# Antibody substitutions against rubrerythrin

Target, rubrerythrin: MASQKLLDLIIEAMKDERHDRKKYKLMMEMTKSDLVRNQIRFAYIDEGIHYKMFRQIYFELTGKWIDVVRPPVKLAPTLIGNVKTSIDGELAAVEMYREIRSMLTLRSQRDRLFRIITDEQEHATRFVYVYSILK

Starting antibody Fv, numbered sequentially along each chain: VH: QVQLVESGGGVVQPGRSLRLSCAASGFTFSSYEMHWVRQAPGKGLEWVAVISSDGSKKYSVDSVKGRFTISRDNSKNTLFLQMNSLRAEDTAVYYCAKVFTIPVPDDAMDVWGQGTTVTVSS VL: QSVLTQPPSVSAAPGQKVTISCSGSSSNIVGNDVSWYQQLPGTAPKLLIYDDDDRPSGIPDRFSGSKSGTSTTLGITGLQTGDEADYYCGTRDDDLKGGVFGGGTKLTVL

The two are predicted to dock like this:
Amino acid sequence: MASQKLLDLIIEAMKDERHDRKKYKLMMEMTKSDLVRNQIRFAYIDEGIHYKMFRQIYFELTGKWIDVVRPPVKLAPTLIGNVKTSIDGELAAVEMYREIRSMLTLRSQRDRLFRIITDEQEHATRFVYVYSILK
Amino acid sequence: QVQLVESGGGVVQPGRSLRLSCAASGFTFSSYEMHWVRQAPGKGLEWVAVISSDGSKKYSVDSVKGRFTISRDNSKNTLFLQMNSLRAEDTAVYYCAKVFTIPVPDDAMDVWGQGTTVTVSS
Amino acid sequence: QSVLTQPPSVSAAPGQKVTISCSGSSSNIVGNDVSWYQQLPGTAPKLLIYDDDDRPSGIPDRFSGSKSGTSTTLGITGLQTGDEADYYCGTRDDDLKGGVFGGGTKLTVL
Repeated sequence: MASQKLLDLIIEAMKDERHDRKKYKLMMEMTKSDLVRNQIRFAYIDEGIHYKMFRQIYFELTGKWIDVVRPPVKLAPTLIGNVKTSIDGELAAVEMYREIRSMLTLRSQRDRLFRIITDEQEHATRFVYVYSILK
Repeated sequence: QVQLVESGGGVVQPGRSLRLSCAASGFTFSSYEMHWVRQAPGKGLEWVAVISSDGSKKYSVDSVKGRFTISRDNSKNTLFLQMNSLRAEDTAVYYCAKVFTIPVPDDAMDVWGQGTTVTVSS
Repeated sequence: QSVLTQPPSVSAAPGQKVTISCSGSSSNIVGNDVSWYQQLPGTAPKLLIYDDDDRPSGIPDRFSGSKSGTSTTLGITGLQTGDEADYYCGTRDDDLKGGVFGGGTKLTVL
């Protein structure tokens, strides 16, 4: 049986994925640069995929489908401010998602978490690149 | 003001071709994905095709694959739909539409043209 | 049959509230942004709701959207005779790699 801590972390991950998807959509509207916008778009697309992956894992663990209400998105006044907070958020997600992975026992679930974790690290790298362009 | 104006519709026999145009104004056309959506008489909306902002990626509904080609000319702010081998079931009002935000493939269509009518009959 | 399922019609009296449902699947409504469109007779569709629950400028707050699982709902309060129209939900379908619409719901204001 899955622990309540594991299930609570998966729910929090689902909330974070919905929140970040909306945040990144809004951030793409804050720039005229195709290069900057394309970097943000990689993260935006992945967040939707990650939501579905966590949702599926929750179903595999519990037999029940769950969905979350999107948390409110609060933007900094500038794109570069949002890029900075996004770096911090993506790196925090890496740490939380490694904790989730440490509680999963099925290889297929652990492999999906490995993909999600490496995607979040990729996003942080892309946002550092965007920061260097905007600075 | 943002505006889309379709043209090129008409009455044609099955097996013939038509080329629809959509003239865009009031926004930076080259930054946006563009869509064609059709509506048969008395029926609902049916998505037809999408083209990326730079024209490099195109997708269409299976029922028109191989017959319809979406394209754009960003220097002229114009979207096109080349419709070959037309069939009676292609009879519809054809709308062009722009997505709300740039460039997001799953975004909502916030500006629609008034449509151009294509009638395919013997 | 539509990828997204809507009731073919709904009706209510002026001043009342109505909801219009839209059911899909994990390949479309889950993980993708849902939009709602109003089509008045003889006119092009008009965007009412985007990103599941947001309204474009100029859309009154008596129009609302919500999403739960594979379902989304358009709510309309304070019904007016001018609200008589066809209403469509729309989203992306990951398997079809393109847009999909519901079959439409005709709203009659009695």

All structures and outcomes here were computed, not measured in an assay.

## Design 1: light-chain V30->D

Light-chain V30, in CDR-L1, rested against target Y51 and R55. Following V30->D, the complex was predicted to be less stable, and the starting design remained the baseline.

The variant could not be placed reliably, so its contacts were unknown. Although aspartate can pair with arginine, the loss of a nonpolar surface against the tyrosine ring probably mattered more.

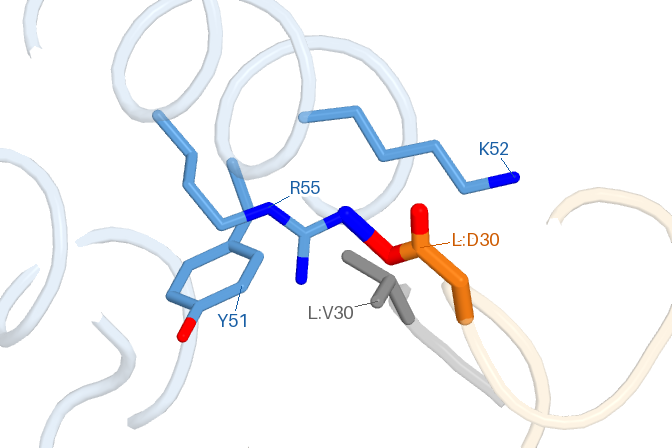
Light-chain V30->D, with the old side chain in gray, the new one in orange, and target Y51, K52 and R55 in blue. These views use one predicted model apiece and draw its polar contacts as dashes; only those that persist from model to model count as bonds in the text.

## Design 2: light-chain G31->Y

Light-chain G31, also in CDR-L1, only grazed target R21, G48, Y51 and K52. Following G31->Y, the complex showed impaired predicted binding, and the baseline was kept.

No dependable binding geometry emerged. Glycine has no side chain and lets a loop approach a helix closely, so an aromatic ring may have lacked room.

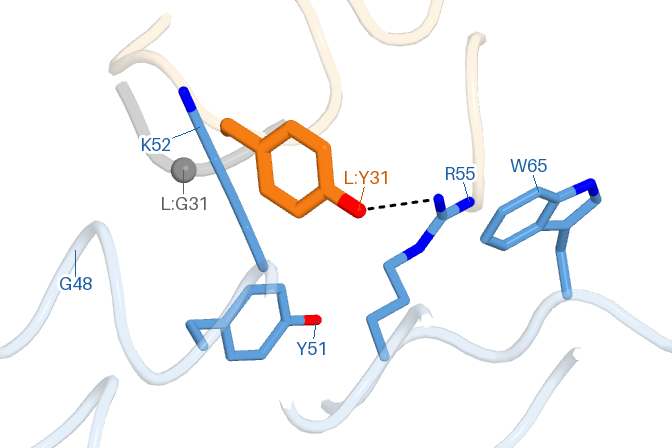
Light-chain G31->Y, with target G48, Y51, K52, R55 and W65.

## Design 3: light-chain G31->R

The same light-chain glycine, lying close to target G48 and K52, was changed to arginine. Modelling suggested that G31->R greatly hindered recognition of the target, so glycine stayed.

The antibody's placement was again uncertain. Crowding could explain both results at this position, with arginine perhaps adding repulsion from target R21 and K52.

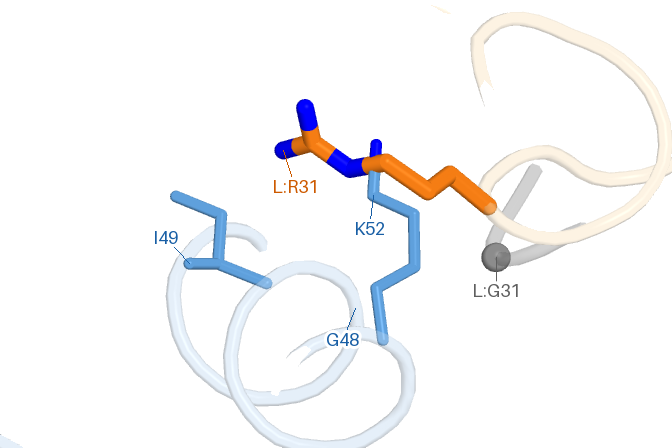
Light-chain G31->R laid onto the baseline's pose, with target G48, I49 and K52.

## Design 4: light-chain S26->Y

Light-chain S26, in CDR-L1, made only glancing contact with target K52 and R55. With S26->Y, recognition of the target was expected to deteriorate sharply, and the substitution was dropped.

The structure was too uncertain to assign new contacts. Tyrosine may have been too bulky: a residue that makes little contact does not necessarily have free space around it.

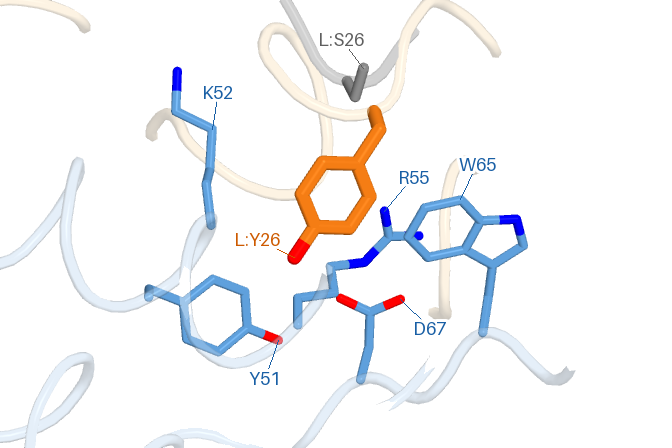
Light-chain S26->Y laid onto the baseline's pose, with target Y51, K52, R55, W65 and D67.

## Design 5: heavy-chain P103->V

Heavy-chain P103, in CDR-H3, leaned on target R37. Following P103->V, the modelled complex was far more stable, and this design became the baseline.

Valine nestled against target M28, E29 and R37 and made a backbone hydrogen bond to target R41. Meanwhile, heavy-chain T101 and I102 lost their packing against target E29 and R37, respectively. Removing the proline ring probably let the loop settle differently, fitting a compact hydrophobic group against the methionine and the carbon stems of the charged side chains.

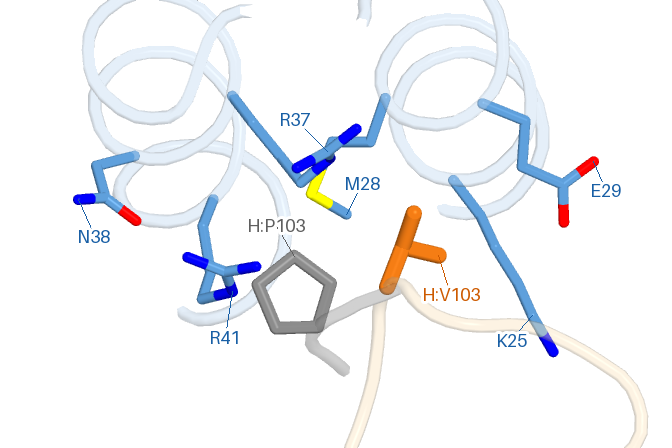
Heavy-chain P103->V, with target M28, E29, R37 and R41.

## Design 6: heavy-chain F100->R

Heavy-chain F100, in CDR-H3, had no consistent contact with the target. Following F100->R, the complex showed improved predicted binding. The new baseline carried both heavy-chain R100 and V103.

Arginine formed a salt bridge with target E29, although it also approached the positive charge of target K25. The new attraction apparently outweighed that repulsion.

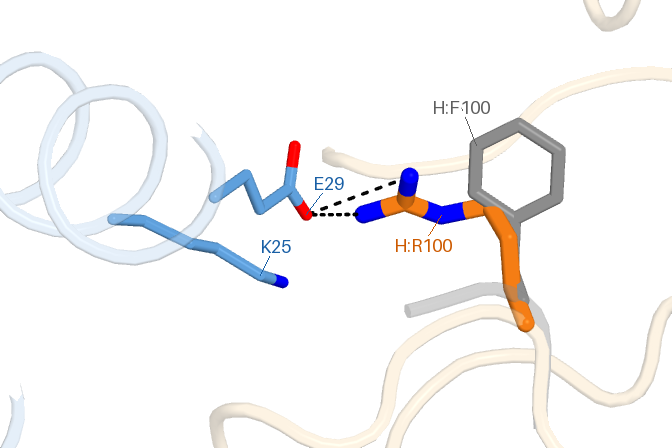
Heavy-chain F100->R, with target K25 and E29.

## Design 7: heavy-chain V103->Q

Heavy-chain V103 touched target M28, E29 and R37 and had a backbone hydrogen bond to target R41. Modelling suggested that V103->Q severely hindered recognition, so valine was retained.

Glutamine kept the backbone bond but lost the packing. Elsewhere, heavy-chain T101 gained packing against target E29, and light-chain D33 gained a hydrogen bond to target Y44. These apparently could not compensate for putting a flexible, polar side chain where valine had fitted closely.

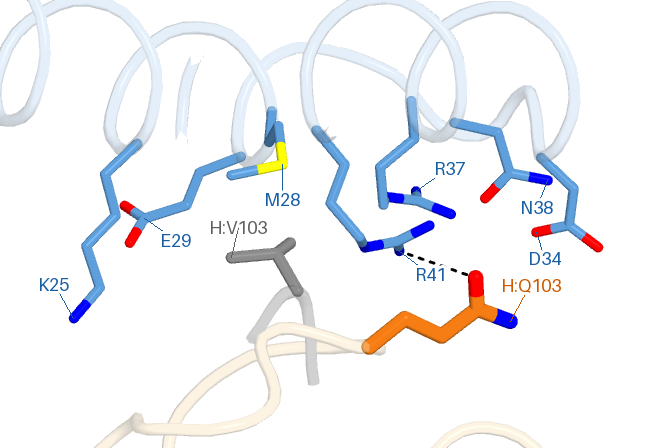
Heavy-chain V103->Q, with target M28, E29, R37 and R41.

## Design 8: heavy-chain D107->Q

Heavy-chain D107, in CDR-H3, formed a salt bridge with target K25. Following D107->Q, the complex was predicted to be about equally stable, and the baseline was left as it was.

Glutamine found no lasting partner. However, heavy-chain D106 took up a salt bridge with target K25, and heavy-chain V104 gained contact with target K25 and M28. The neighboring aspartate probably covered for the missing charge.

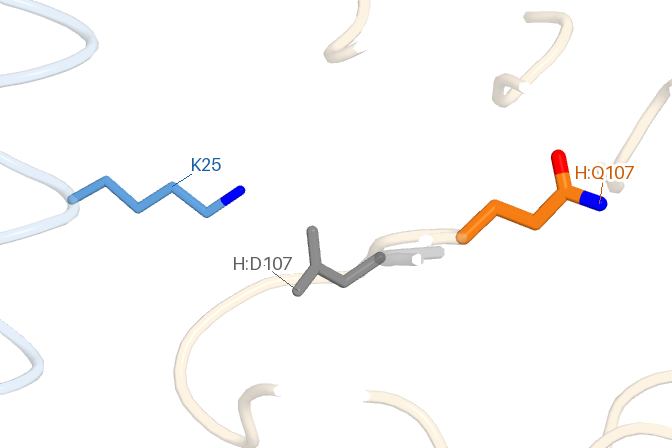
Heavy-chain D107->Q, with target K25.

## Design 9: heavy-chain T101->H

In the baseline, heavy-chain T101 of CDR-H3 was hydrogen-bonded to target E29. Following T101->H, the complex showed greatly impaired binding in the prediction, and threonine stayed.

Histidine instead bonded to the backbone of target K25 and lay against target M28 and E29, while heavy-chain V103 lost its contact with that glutamate. The ring may have competed with valine for the same surface, making its own contacts at the expense of a better arrangement.

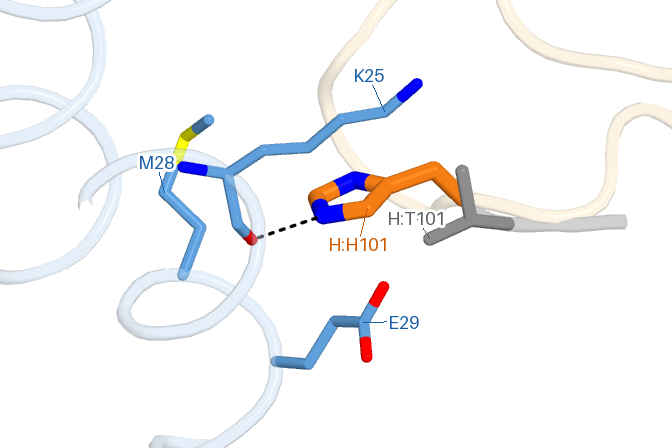
Heavy-chain T101->H, with target K25, M28 and E29.

## Design 10: heavy-chain V103->P

Heavy-chain V103, seated against target M28, E29 and R37, was returned to proline. With V103->P, recognition was expected to deteriorate, so the baseline stood.

Proline kept the contact with target R37 and the backbone bond to target R41, but no longer reached M28 or E29. Heavy-chain T101 also lost its hydrogen bond to target E29. As in design 5, valine seemed to fit this patch more fully.

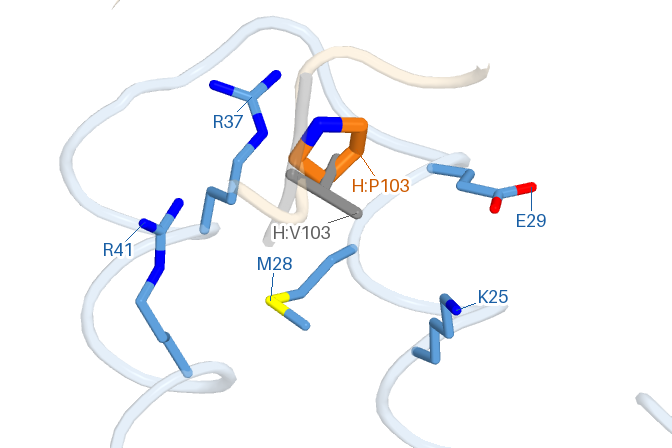
Heavy-chain V103->P, with target M28, E29, R37 and R41.

## Design 11: heavy-chain V103->I

Isoleucine added a single carbon to heavy-chain V103, where it met target M28, E29 and R37. Modelling suggested that V103->I strongly hindered recognition, and the substitution was not kept.

Isoleucine preserved all of valine's contacts, but the hydrogen bond between heavy-chain T101 and target E29 disappeared. The extra bulk may have shifted the loop, though the contacts did not fully explain so large an effect.

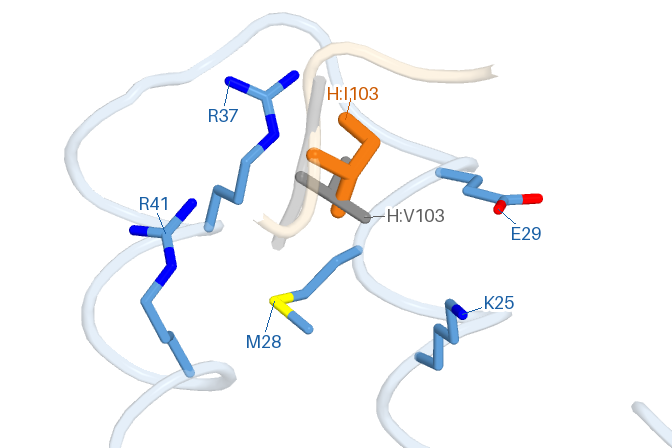
Heavy-chain V103->I, with target M28, E29, R37 and R41.

## Design 12: light-chain D51->K

Light-chain D51, in CDR-L2, formed salt bridges with target K22 and K25, pressed against the latter, and made a backbone hydrogen bond to target R70. With D51->K, recognition was expected to deteriorate severely, so aspartate was retained.

No trustworthy arrangement of the complex was obtained. Reversing the charge likely replaced attraction to the target lysines with repulsion.

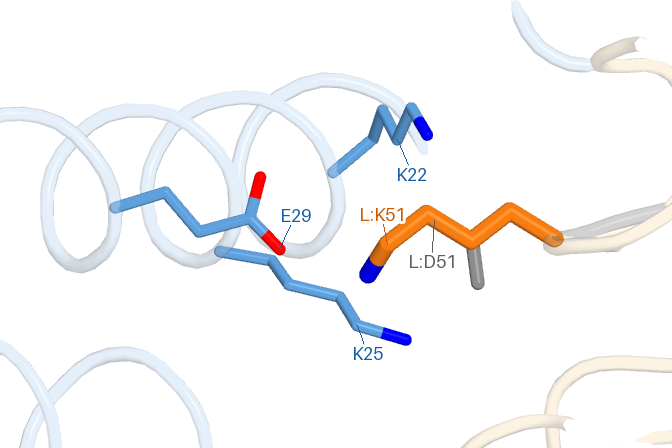
Light-chain D51->K laid onto the baseline's pose, with target K22, K25 and E29.

## Design 13: heavy-chain V103->W

Heavy-chain V103, in contact with target M28, E29, R37 and R41, was replaced by tryptophan. Following V103->W, the computed complex was far less stable, and the baseline was unchanged.

Tryptophan still covered target M28, E29 and R37, and heavy-chain V104 gained contact with target K25. However, the backbone bond to target R41 was lost, as was the bond from heavy-chain T101 to target E29. The large ring probably pushed the loop out of hydrogen-bonding position.

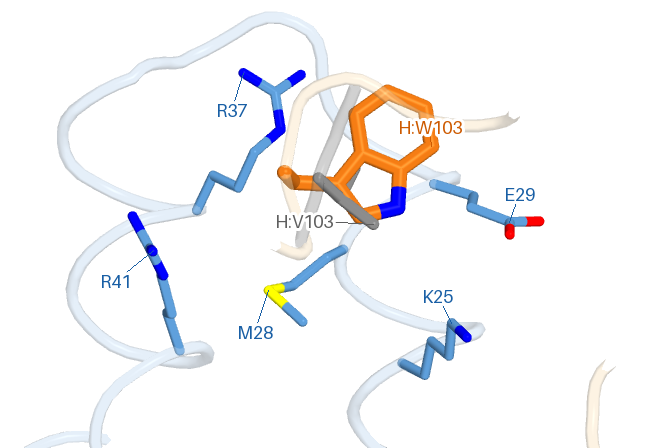
Heavy-chain V103->W, with target K25, M28, E29, R37 and R41.

## Design 14: light-chain S26->N

In the baseline, light-chain S26 made a backbone hydrogen bond to target K52. Following S26->N, the complex showed essentially unchanged predicted binding, and serine was kept.

Asparagine bonded to target R55 instead, while light-chain V30 lost its packing against target Y51. The gain and losses may have cancelled, with this modest polar side chain fitting where tyrosine apparently had not.

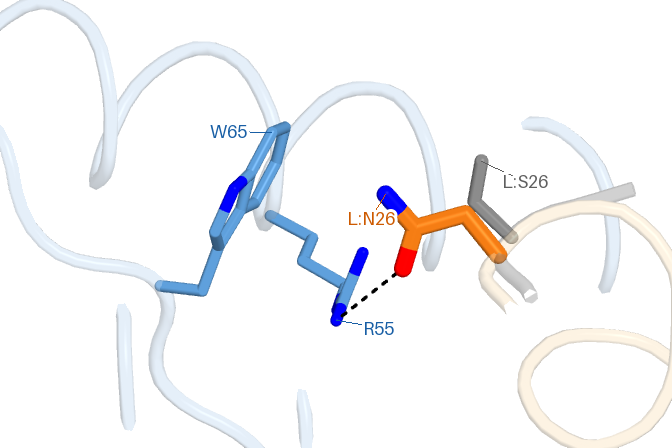
Light-chain S26->N, with target R55 and W65.

## Heavy-chain F100->R/P103->V and what the target favored

The best overall was design 6, carrying heavy-chain F100->R/P103->V. It was predicted to bind far better than the start, and its interface was modelled with confidence.

Final sequence: VH: QVQLVESGGGVVQPGRSLRLSCAASGFTFSSYEMHWVRQAPGKGLEWVAVISSDGSKKYSVDSVKGRFTISRDNSKNTLFLQMNSLRAEDTAVYYCAKVRTIVVPDDAMDVWGQGTTVTVSS VL: QSVLTQPPSVSAAPGQKVTISCSGSSSNIVGNDVSWYQQLPGTAPKLLIYDDDDRPSGIPDRFSGSKSGTSTTLGITGLQTGDEADYYCGTRDDDLKGGVFGGGTKLTVL

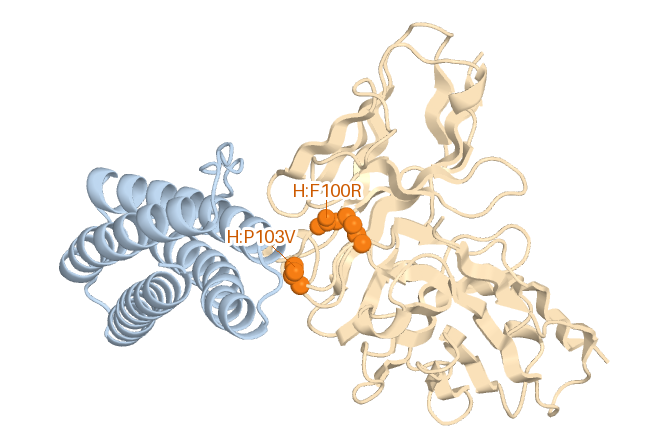
The whole final complex, with the target in pale blue, the antibody in pale orange, and heavy-chain F100->R/P103->V as orange spheres.

On this largely helical, positively charged site, the predictions favored an acidic light-chain surface. Light-chain D33, D51, D52, D53, D54 and D94 paired with the target's R18, R21, K22, K25, K52 and R70, although only D51 among them was tested. In CDR-L1, they favored nonpolar valine at position 30, glycine at 31, and a small polar residue at 26.

In the heavy chain, the predictions favored a close fit around target M28, E29 and R37: arginine at 100 for a salt bridge, threonine at 101 for a hydrogen bond, and compact, hydrophobic valine at 103. The charge at heavy-chain 107 appeared dispensable with D106 nearby.

The predictions argued against bulky residues at light-chain 26 and 31, aspartate at light-chain 30, and a positive charge at light-chain 51. They also disfavored histidine at heavy-chain 101 and every tested alternative to heavy-chain V103, even the closely related isoleucine.